# Redesigning a minibinder for a Cwf19-like protein

The target is a Cwf19-like protein C-terminal domain-containing protein from Spirurina, possibly a single domain of it. Its binding site combines an exposed β-strand with a hydrophobic surface bordered by charged residues.

Target sequence: ASAEERNTSNGGQQYFFDMSEEVEDHVDRGGRRRRKCDDEGPSARQARVQQPCWFCLSNVDVEKYLVVSVGSHCYAAMPKGPLTDGHLMILPIGHIQSLVAAPQEVRDDVQRYKEAFTLMFDKQDKVAVVFERNYKTQHLQIQIVPVPKRCSKALRSSFINAAQLKNIEMVSMGADQEIWDMVNEGSPYFYVELPEVLEWP

Starting binder, 79 residues: KRTRIVMRFSEKTEKQVKKMYRSFSKEAKELLRAIKDDKNGSDSDDVTIILAIILAILIQFFFDDDDDDYYYYYYYYYF

A model of the two together, with the target as the first chain:
């Protein structure tokens, strides 16, 4: 209503900010940047800011034959370079940078997909390693990598040992904790769920 | 039930992160090459497969955006 100049309100610039942003030079040249990315400063060479997102479902260049399911807020797809047979990704339909940055409905849809795929792999005598890499990432991806159940104990212990040998700060999460309780907004992180060890003492 | 772990970078400088990346990336590339070269020689045992998965996952912690292949690693290779 009021102050709807520029077809975008001031505060509701979330979408306007993603599109044209005529207010500020770097984000906006009245869409001029969008029309020619070479008009602006040479930032990180466009890697994450200027390039079309490969994972936005609205992008016509997305290879839709890799998409296996579309839900209310997320979709599941196969990667081109899977680590194991059955390796899947869960991605938000919208352009959302990380699970920490995601609204609750996306987080819930991710959880539903994780549970469904975990059950599917269990019927195949497999468990999943689930992870998110949030370091210089433009679009949230939850990776789900199935492995044979017989490997679960060795995989878990080997991952922990490898990370410790490289002095990676690992923080175990309690049952009532979520990633967004443990990291600051905008901070990089890596999240992993390692398979449980069922027969161990 | 599942072990859930967050790994944070808030206390490391970009230089420290890049140094760790180079160490992991070299080891992971060598291991993955060995697995691919052994494709016809024998079935990879579970240990080799597990180590390759672990290193591939850990490399993704430290992907350096100075790499021109950044988009292709996420879309085509996932390393």
């Amino acid at each position: 209503a009021s102050a709807e100049e520029r077809n975008t309100s001031n505060g509701g610039q979330q979408y306007f900010f993603d599109m044209s942003e005529e207010v500020e030079d770097h984000v906006d040249r009245g869409g001029r940047r969008r029309r020619k990315c070479d008009d602006e400063g040479p930032s990180a060479r466009q890697a994450r800011v200027q390039q079309p997102c490969w994972f936005c479902l609205s992008n016509v260049d997305v290879e839709k034959y890799l998409v296996v399911s579309v839900g209310s807020h997320c979709y599941a797809a196969m990667p081109k370079g899977p680590l194991t047979d059955g390796h899947l990704m869960i991605l938000p339909i919208g352009h959302i940078q990380s699970l920490v940055a995601a609204p609750q409905e996306v987080r819930d849809d991710v959880q539903r997909y994780k549970e469904a795929f975990t059950l599917m792999f269990d019927k195949q005598d497999k468990v999943a390693v689930v992870f998110e890499r949030n370091y210089k990432t433009q679009h949230l991806q939850i990776q789900i990598v199935p492995v044979p159940k017989r490997c679960s104990k060795a995989l878990r212990s080997s991952f922990i040992n490898a990370a410790q040998l490289k002095n990676i700060e690992m923080v175990s999460m309690g049952a009532d904790q979520e990633i967004w309780d443990m990291v600051n907004e905008g901070s990089p992180y890596f999240y992993v769920e390692l398979p449980e060890v069922l027969e161990w003492p | 039930k599942r072990t859930r772990i967050v790994m944070r970078f808030s206390e490391k400088t970009e230089k420290q992160v890049k140094k760790m990346y180079r160490s992991f990336s070299k080891e992971a590339k060598e291991l993955l090459r060995a697995i691919k070269d052994d494709k016809n020689g024998s079935d990879s045992d579970d240990v080799t497969i597990i180590l390759a998965i672990i290193l591939a996952i850990l490399i993704q912690f430290f992907f350096d955006d100075d790499d021109d292949d950044y988009y292709y690693y996420y879309y085509y290779y996932y390393f």

All structures and outcomes here are computed predictions, and none comes from an experiment.

The binder's strand pairs with target F190 to L194, while its second helix lies against target L155, F159 and F190. Each design applies swaps to the template, the best binder so far.

## I53T + F63V

Binder I53, in the second helix, rests against target T84; loop residue F63 has no lasting contact. The design matches the template in silico and is set aside. Neither new residue holds a contact, suggesting that the isoleucine contributes little.

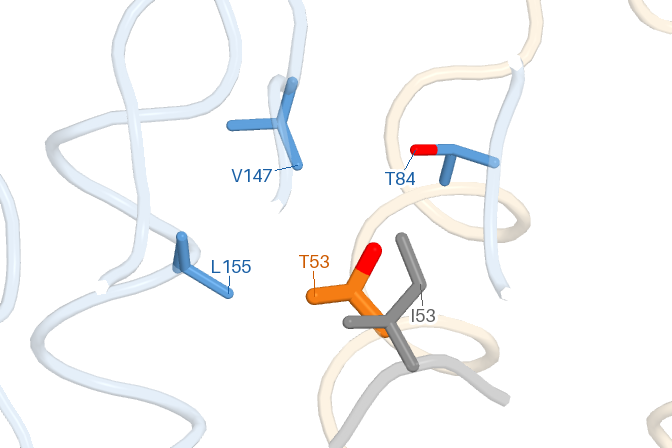
I53T near target T84, V147 and L155, with the old side chain gray, the new one orange and target residues blue. Throughout, dashed lines are the polar contacts of just the one model drawn; some don't hold up in repeat predictions, and the text doesn't count them.

## K1M + R8Q

Binder K1 grazes target E196. Strand residue R8 forms a salt bridge with target E169, hydrogen-bonds to the M182 backbone and touches V183. Predicted performance is level, so the template stays. Q8 keeps only the V183 contact and M1 remains peripheral, so the arginine's polar bonds appear dispensable.

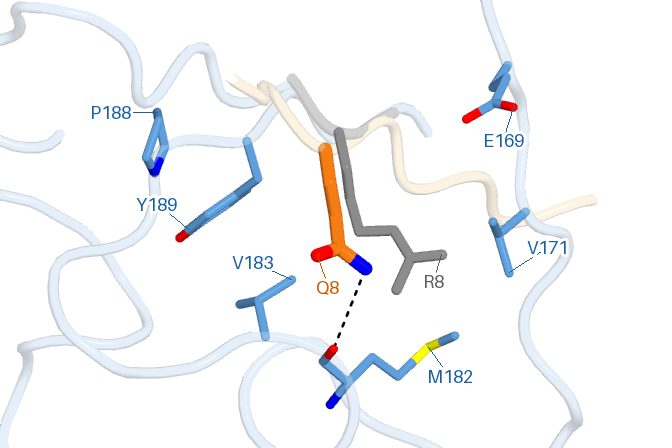
R8Q beside target E169, M182 and V183.

## R2G + F9Y

These swaps flank the binder's strand. R2 bonds to target A128 and E193, while F9 lies against target Y135, P188 and Y189. The design outperforms the template in silico and replaces it. G2 gives up those bonds, Y9 adds target F190, and the pose shifts. Extra aromatic packing or a more flexible terminus could be responsible.

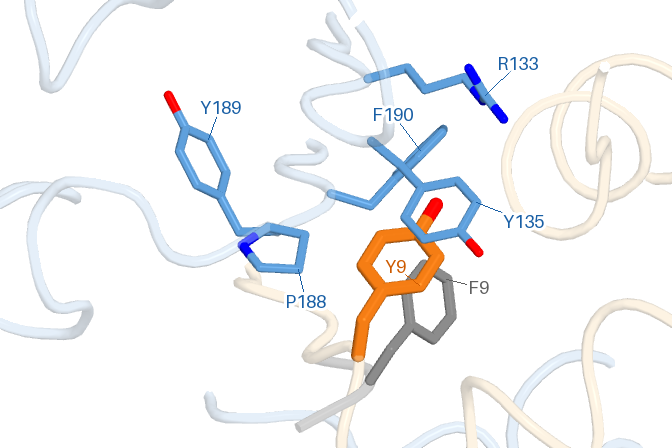
F9Y among target Y135, P188, Y189 and F190, with the old binder overlaid on the new pose.

## I57M + D65R

Binder I57, in the second helix, meets target V129, F131, F159 and F190; loop residue D65 brushes target K136. This pair underperforms in silico and is dropped. M57 keeps the same partners, while R65 has no stable one. Methionine may fit less well, or arginine may be repelled by K136.

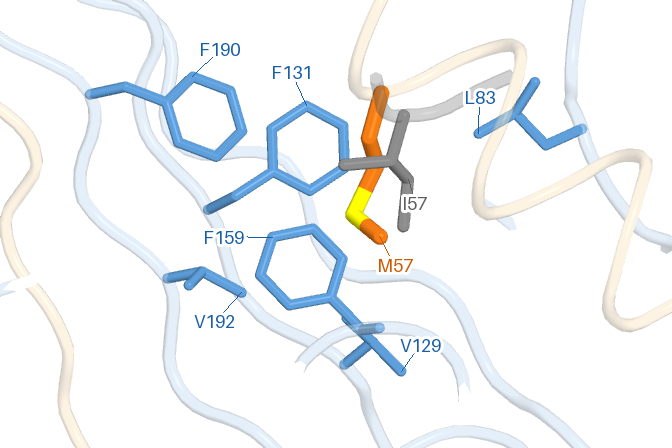
I57M among target V129, F131, F159 and F190.

## D66W + Y71N

Binder loop residue D66 forms a salt bridge with target K136, and Y71, in the third helix, skims target R33. The design underperforms in silico, leaving the template unchanged. Neither replacement engages the target, and the lost charge pair is a plausible cause.

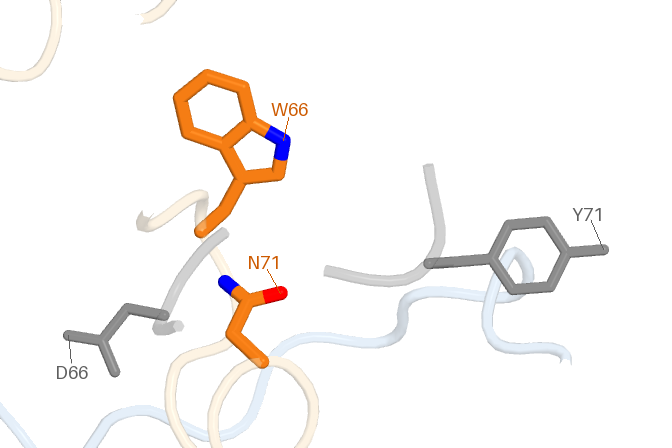
Y71N and D66W, with the old binder overlaid on the new pose and no target residue near enough to draw.

## Y78Q + F79Y

At the binder's C-terminus, Y78 lightly touches target K80 and G81, while F79 has no steady partner. The result underperforms in silico and is discarded. No reliable pose emerges, so contacts cannot explain the decline.

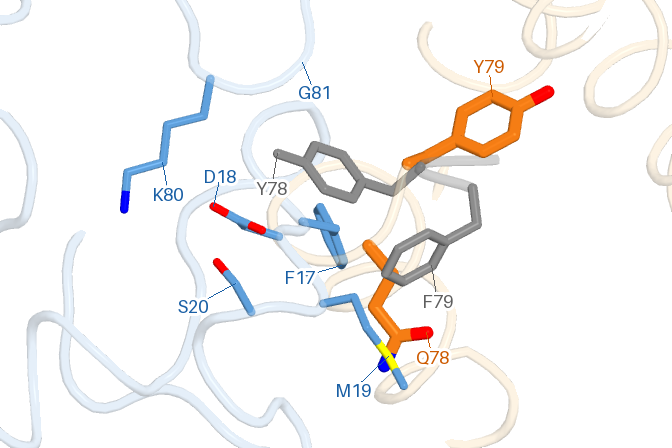
Y78Q and F79Y overlaid on the earlier pose, near target M19, K80 and G81.

## R4Q + E27D

Binder strand residue R4 lies against target M173, Y191 and E193, hydrogen-bonds to the G174 and Q177 backbones, and pairs with E178. Binder E27, in the first helix, has no lasting contact. The design ties with the template in silico and is not kept. Q4 retains the packing and a backbone bond to M173, and its new hydrogen bond to Y191 may offset the lost polar contacts.

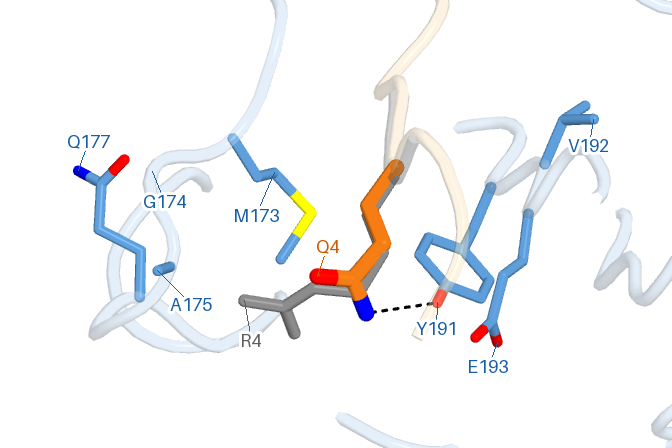
R4Q beside target M173, Y191 and E193.

## F61A + F79Q

Binder F61, in the second helix, touches target I168 and F190; F79 still lacks a partner. In silico the pair outperforms the template, and both swaps are kept. A61 still reaches F190, and Q79 grazes target K80 and G81. In the shifted pose, binder M20 meets target I168 and binder E14 pairs with target K136. Removing bulk may let the helices settle differently, though neither swap is tested alone.

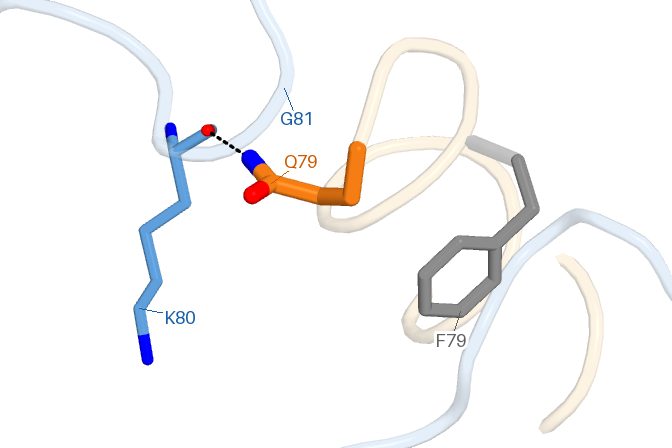
F79Q near target K80 and G81, with the old binder overlaid on the new pose.

## V17R + D46N

Binder V17, in the first helix, touches target Y135. D46, in the second, forms a salt bridge with target R150 and contacts C151. The computed outcome is about the same, and the template stands. R17 still meets Y135, while N46 keeps C151 and hydrogen-bonds to R150, suggesting that a neutral partner can serve here.

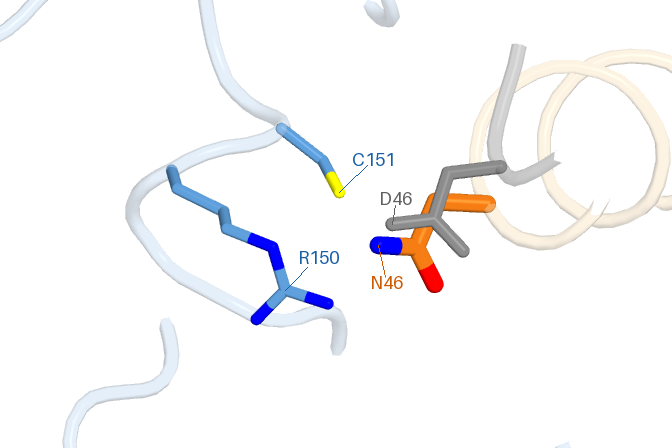
D46N beside target R150 and C151.

## D46E + Y77F

Binder D46 pairs with target R150, and Y77, in the third helix, rests on target L83. Although chemically conservative, these swaps underperform by a wide margin in silico and are rejected. Without a dependable pose, the cause is unclear: either the longer acid or the missing hydroxyl could matter.

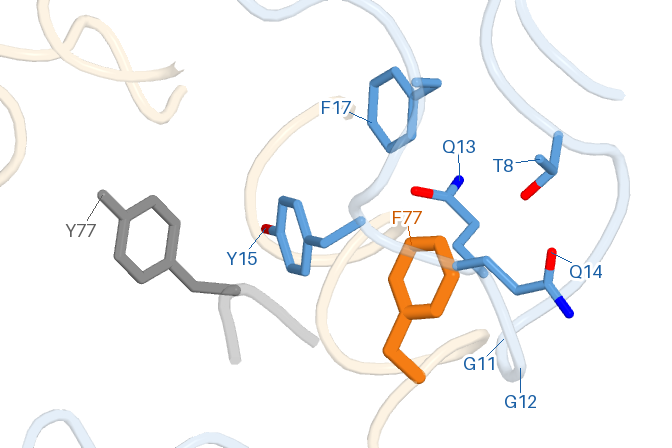
Y77F overlaid on the earlier pose, near target Q13, Y15 and F17.

## F63E + Y70E

The backbone of binder F63 hydrogen-bonds to target R133, while Y70, in the third helix, brushes target R29 and R133. The design greatly underperforms in silico and is dropped. Its pose is uncertain. Adding negative charges around the binder's aspartate-rich loop might destabilize that region.

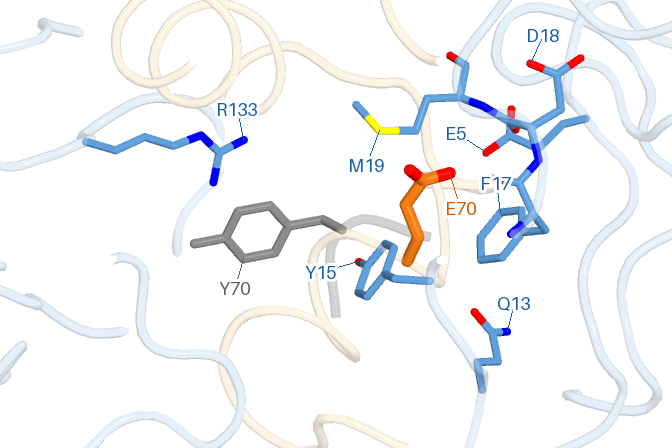
Y70E overlaid on the earlier pose, near target Y15, F17 and R133.

## M7Y + D65P

Binder strand residue M7 sits against target I168, M170 and F190. D65 now pairs with target R133 and touches K136. This design outperforms the template in silico and takes its place. Y7 keeps methionine's partners and its backbone bond to F190. P65 loses the salt bridge but still touches K136, and binder Y9 gains a backbone bond to target P188. The aromatic ring may fill the surface better, or proline may usefully stiffen the loop.

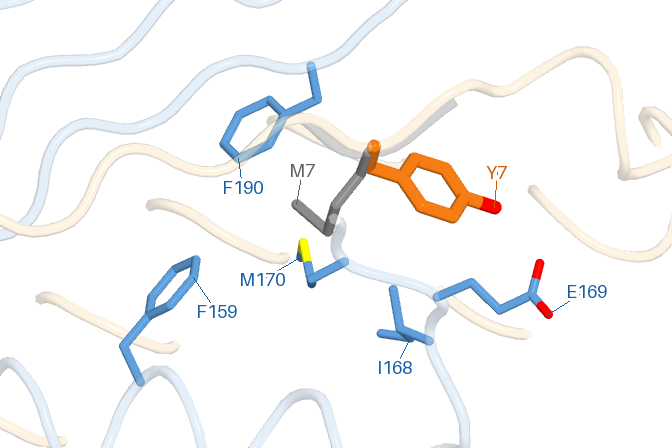
M7Y against target I168, M170 and F190.

## I5L + F63K

Binder strand residue I5 contacts target M170 and V192, while F63 now only skims target R133 and Y135. The design performs comparably in silico, so the template is retained. L5 adds target F159 and S172, and K63 stays marginal. Losses elsewhere, including the salt bridge from binder D66 to target K136, may cancel any gain.

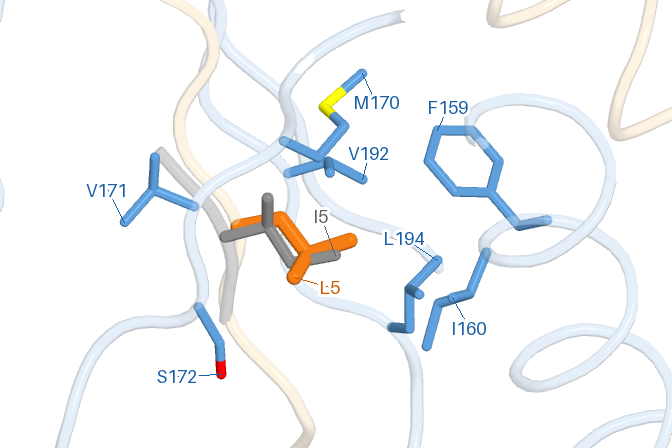
I5L among target F159, M170, S172 and V192.

## R8S + Y78H

Binder R8 contacts target M182 and V183, and Y78 grazes target P79 to G81. The prediction hardly changes, and neither swap is adopted. S8 only brushes target P188, and H78 target K80. Again, position 8 appears not to need arginine.

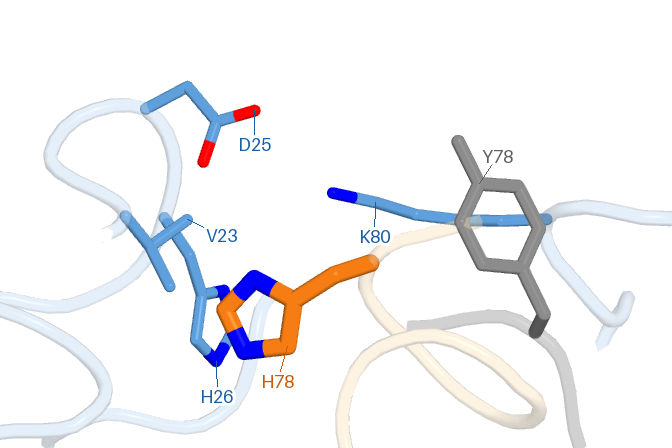
Y78H near target H26 and K80, with the old binder overlaid on the new pose.

## I50A + I53F

In the binder's second helix, I50 touches target C151, A154 and L155, while I53 reaches only target T84. Together the swaps outperform the template in silico and are carried forward. A50 retains A154 and L155, and F53 now contacts target Y15, F16, T84, V145, V147 and P148. The ring probably fills a pocket that isoleucine and threonine leave open. Alanine, one turn away, may make room for it, but their contributions are not separated.

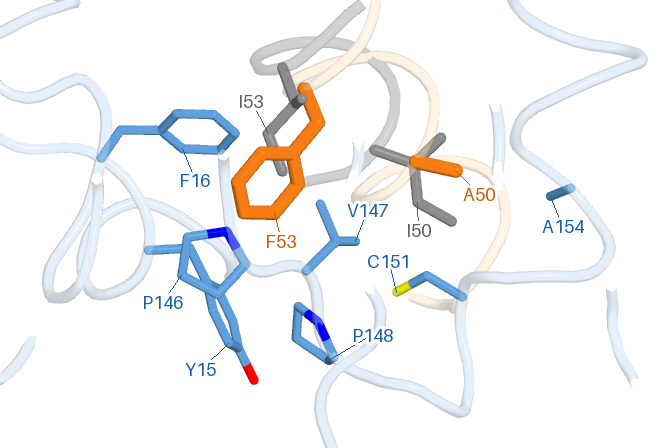
I53F and I50A near target Y15, F16, V147, P148 and A154.

## R2G + M7Y + F9Y + I50A + I53F + F61A + D65P + F79Q

The best design carries these eight swaps. It far outperforms the starting binder in silico, and its interface is predicted with confidence.

Final sequence: KGTRIVYRYSEKTEKQVKKMYRSFSKEAKELLRAIKDDKNGSDSDDVTIALAFILAILIQAFFDPDDDDYYYYYYYYYQ

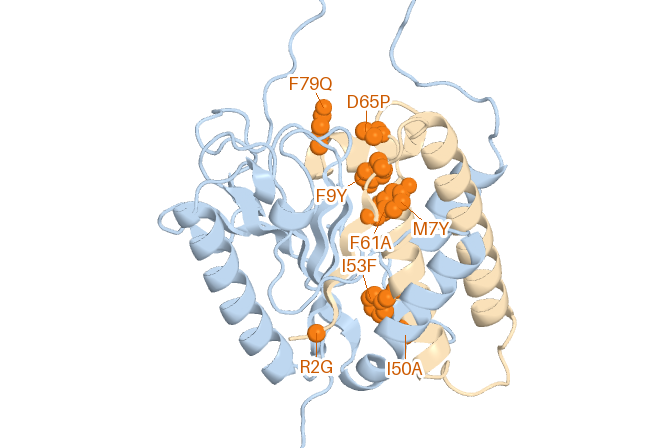
The final complex, with the target pale blue, the binder pale orange and changed side chains as orange spheres.

## What the target wants

The predictions favor a binder strand, positions 3 to 7, whose backbone pairs with target V171, M173, F190, V192 and L194. Isoleucine or leucine suits binder position 5, and tyrosines at 7 and 9 each accompany an improvement. Arginine appears optional at 2, 4 and 8.

The binder's second helix supplies much of the hydrophobic packing, with I54, I57 and L58 covering the target around F131, L155 and F159. The favored pattern combines an aromatic ring at binder position 53 with small residues at 50 and 61. At the rim, the best model places binder D46 against target R150, and binder E14, D64 and D66 around target K136.

The predictions disfavor designs that put methionine at binder position 57 with arginine at 65, replace D66 and Y71, or change the terminus to Q78 and Y79. The largest losses come with D46E + Y77F and with added acids at 63 and 70. Because the swaps come in pairs, these preferences are firmer for the combinations than for any single residue.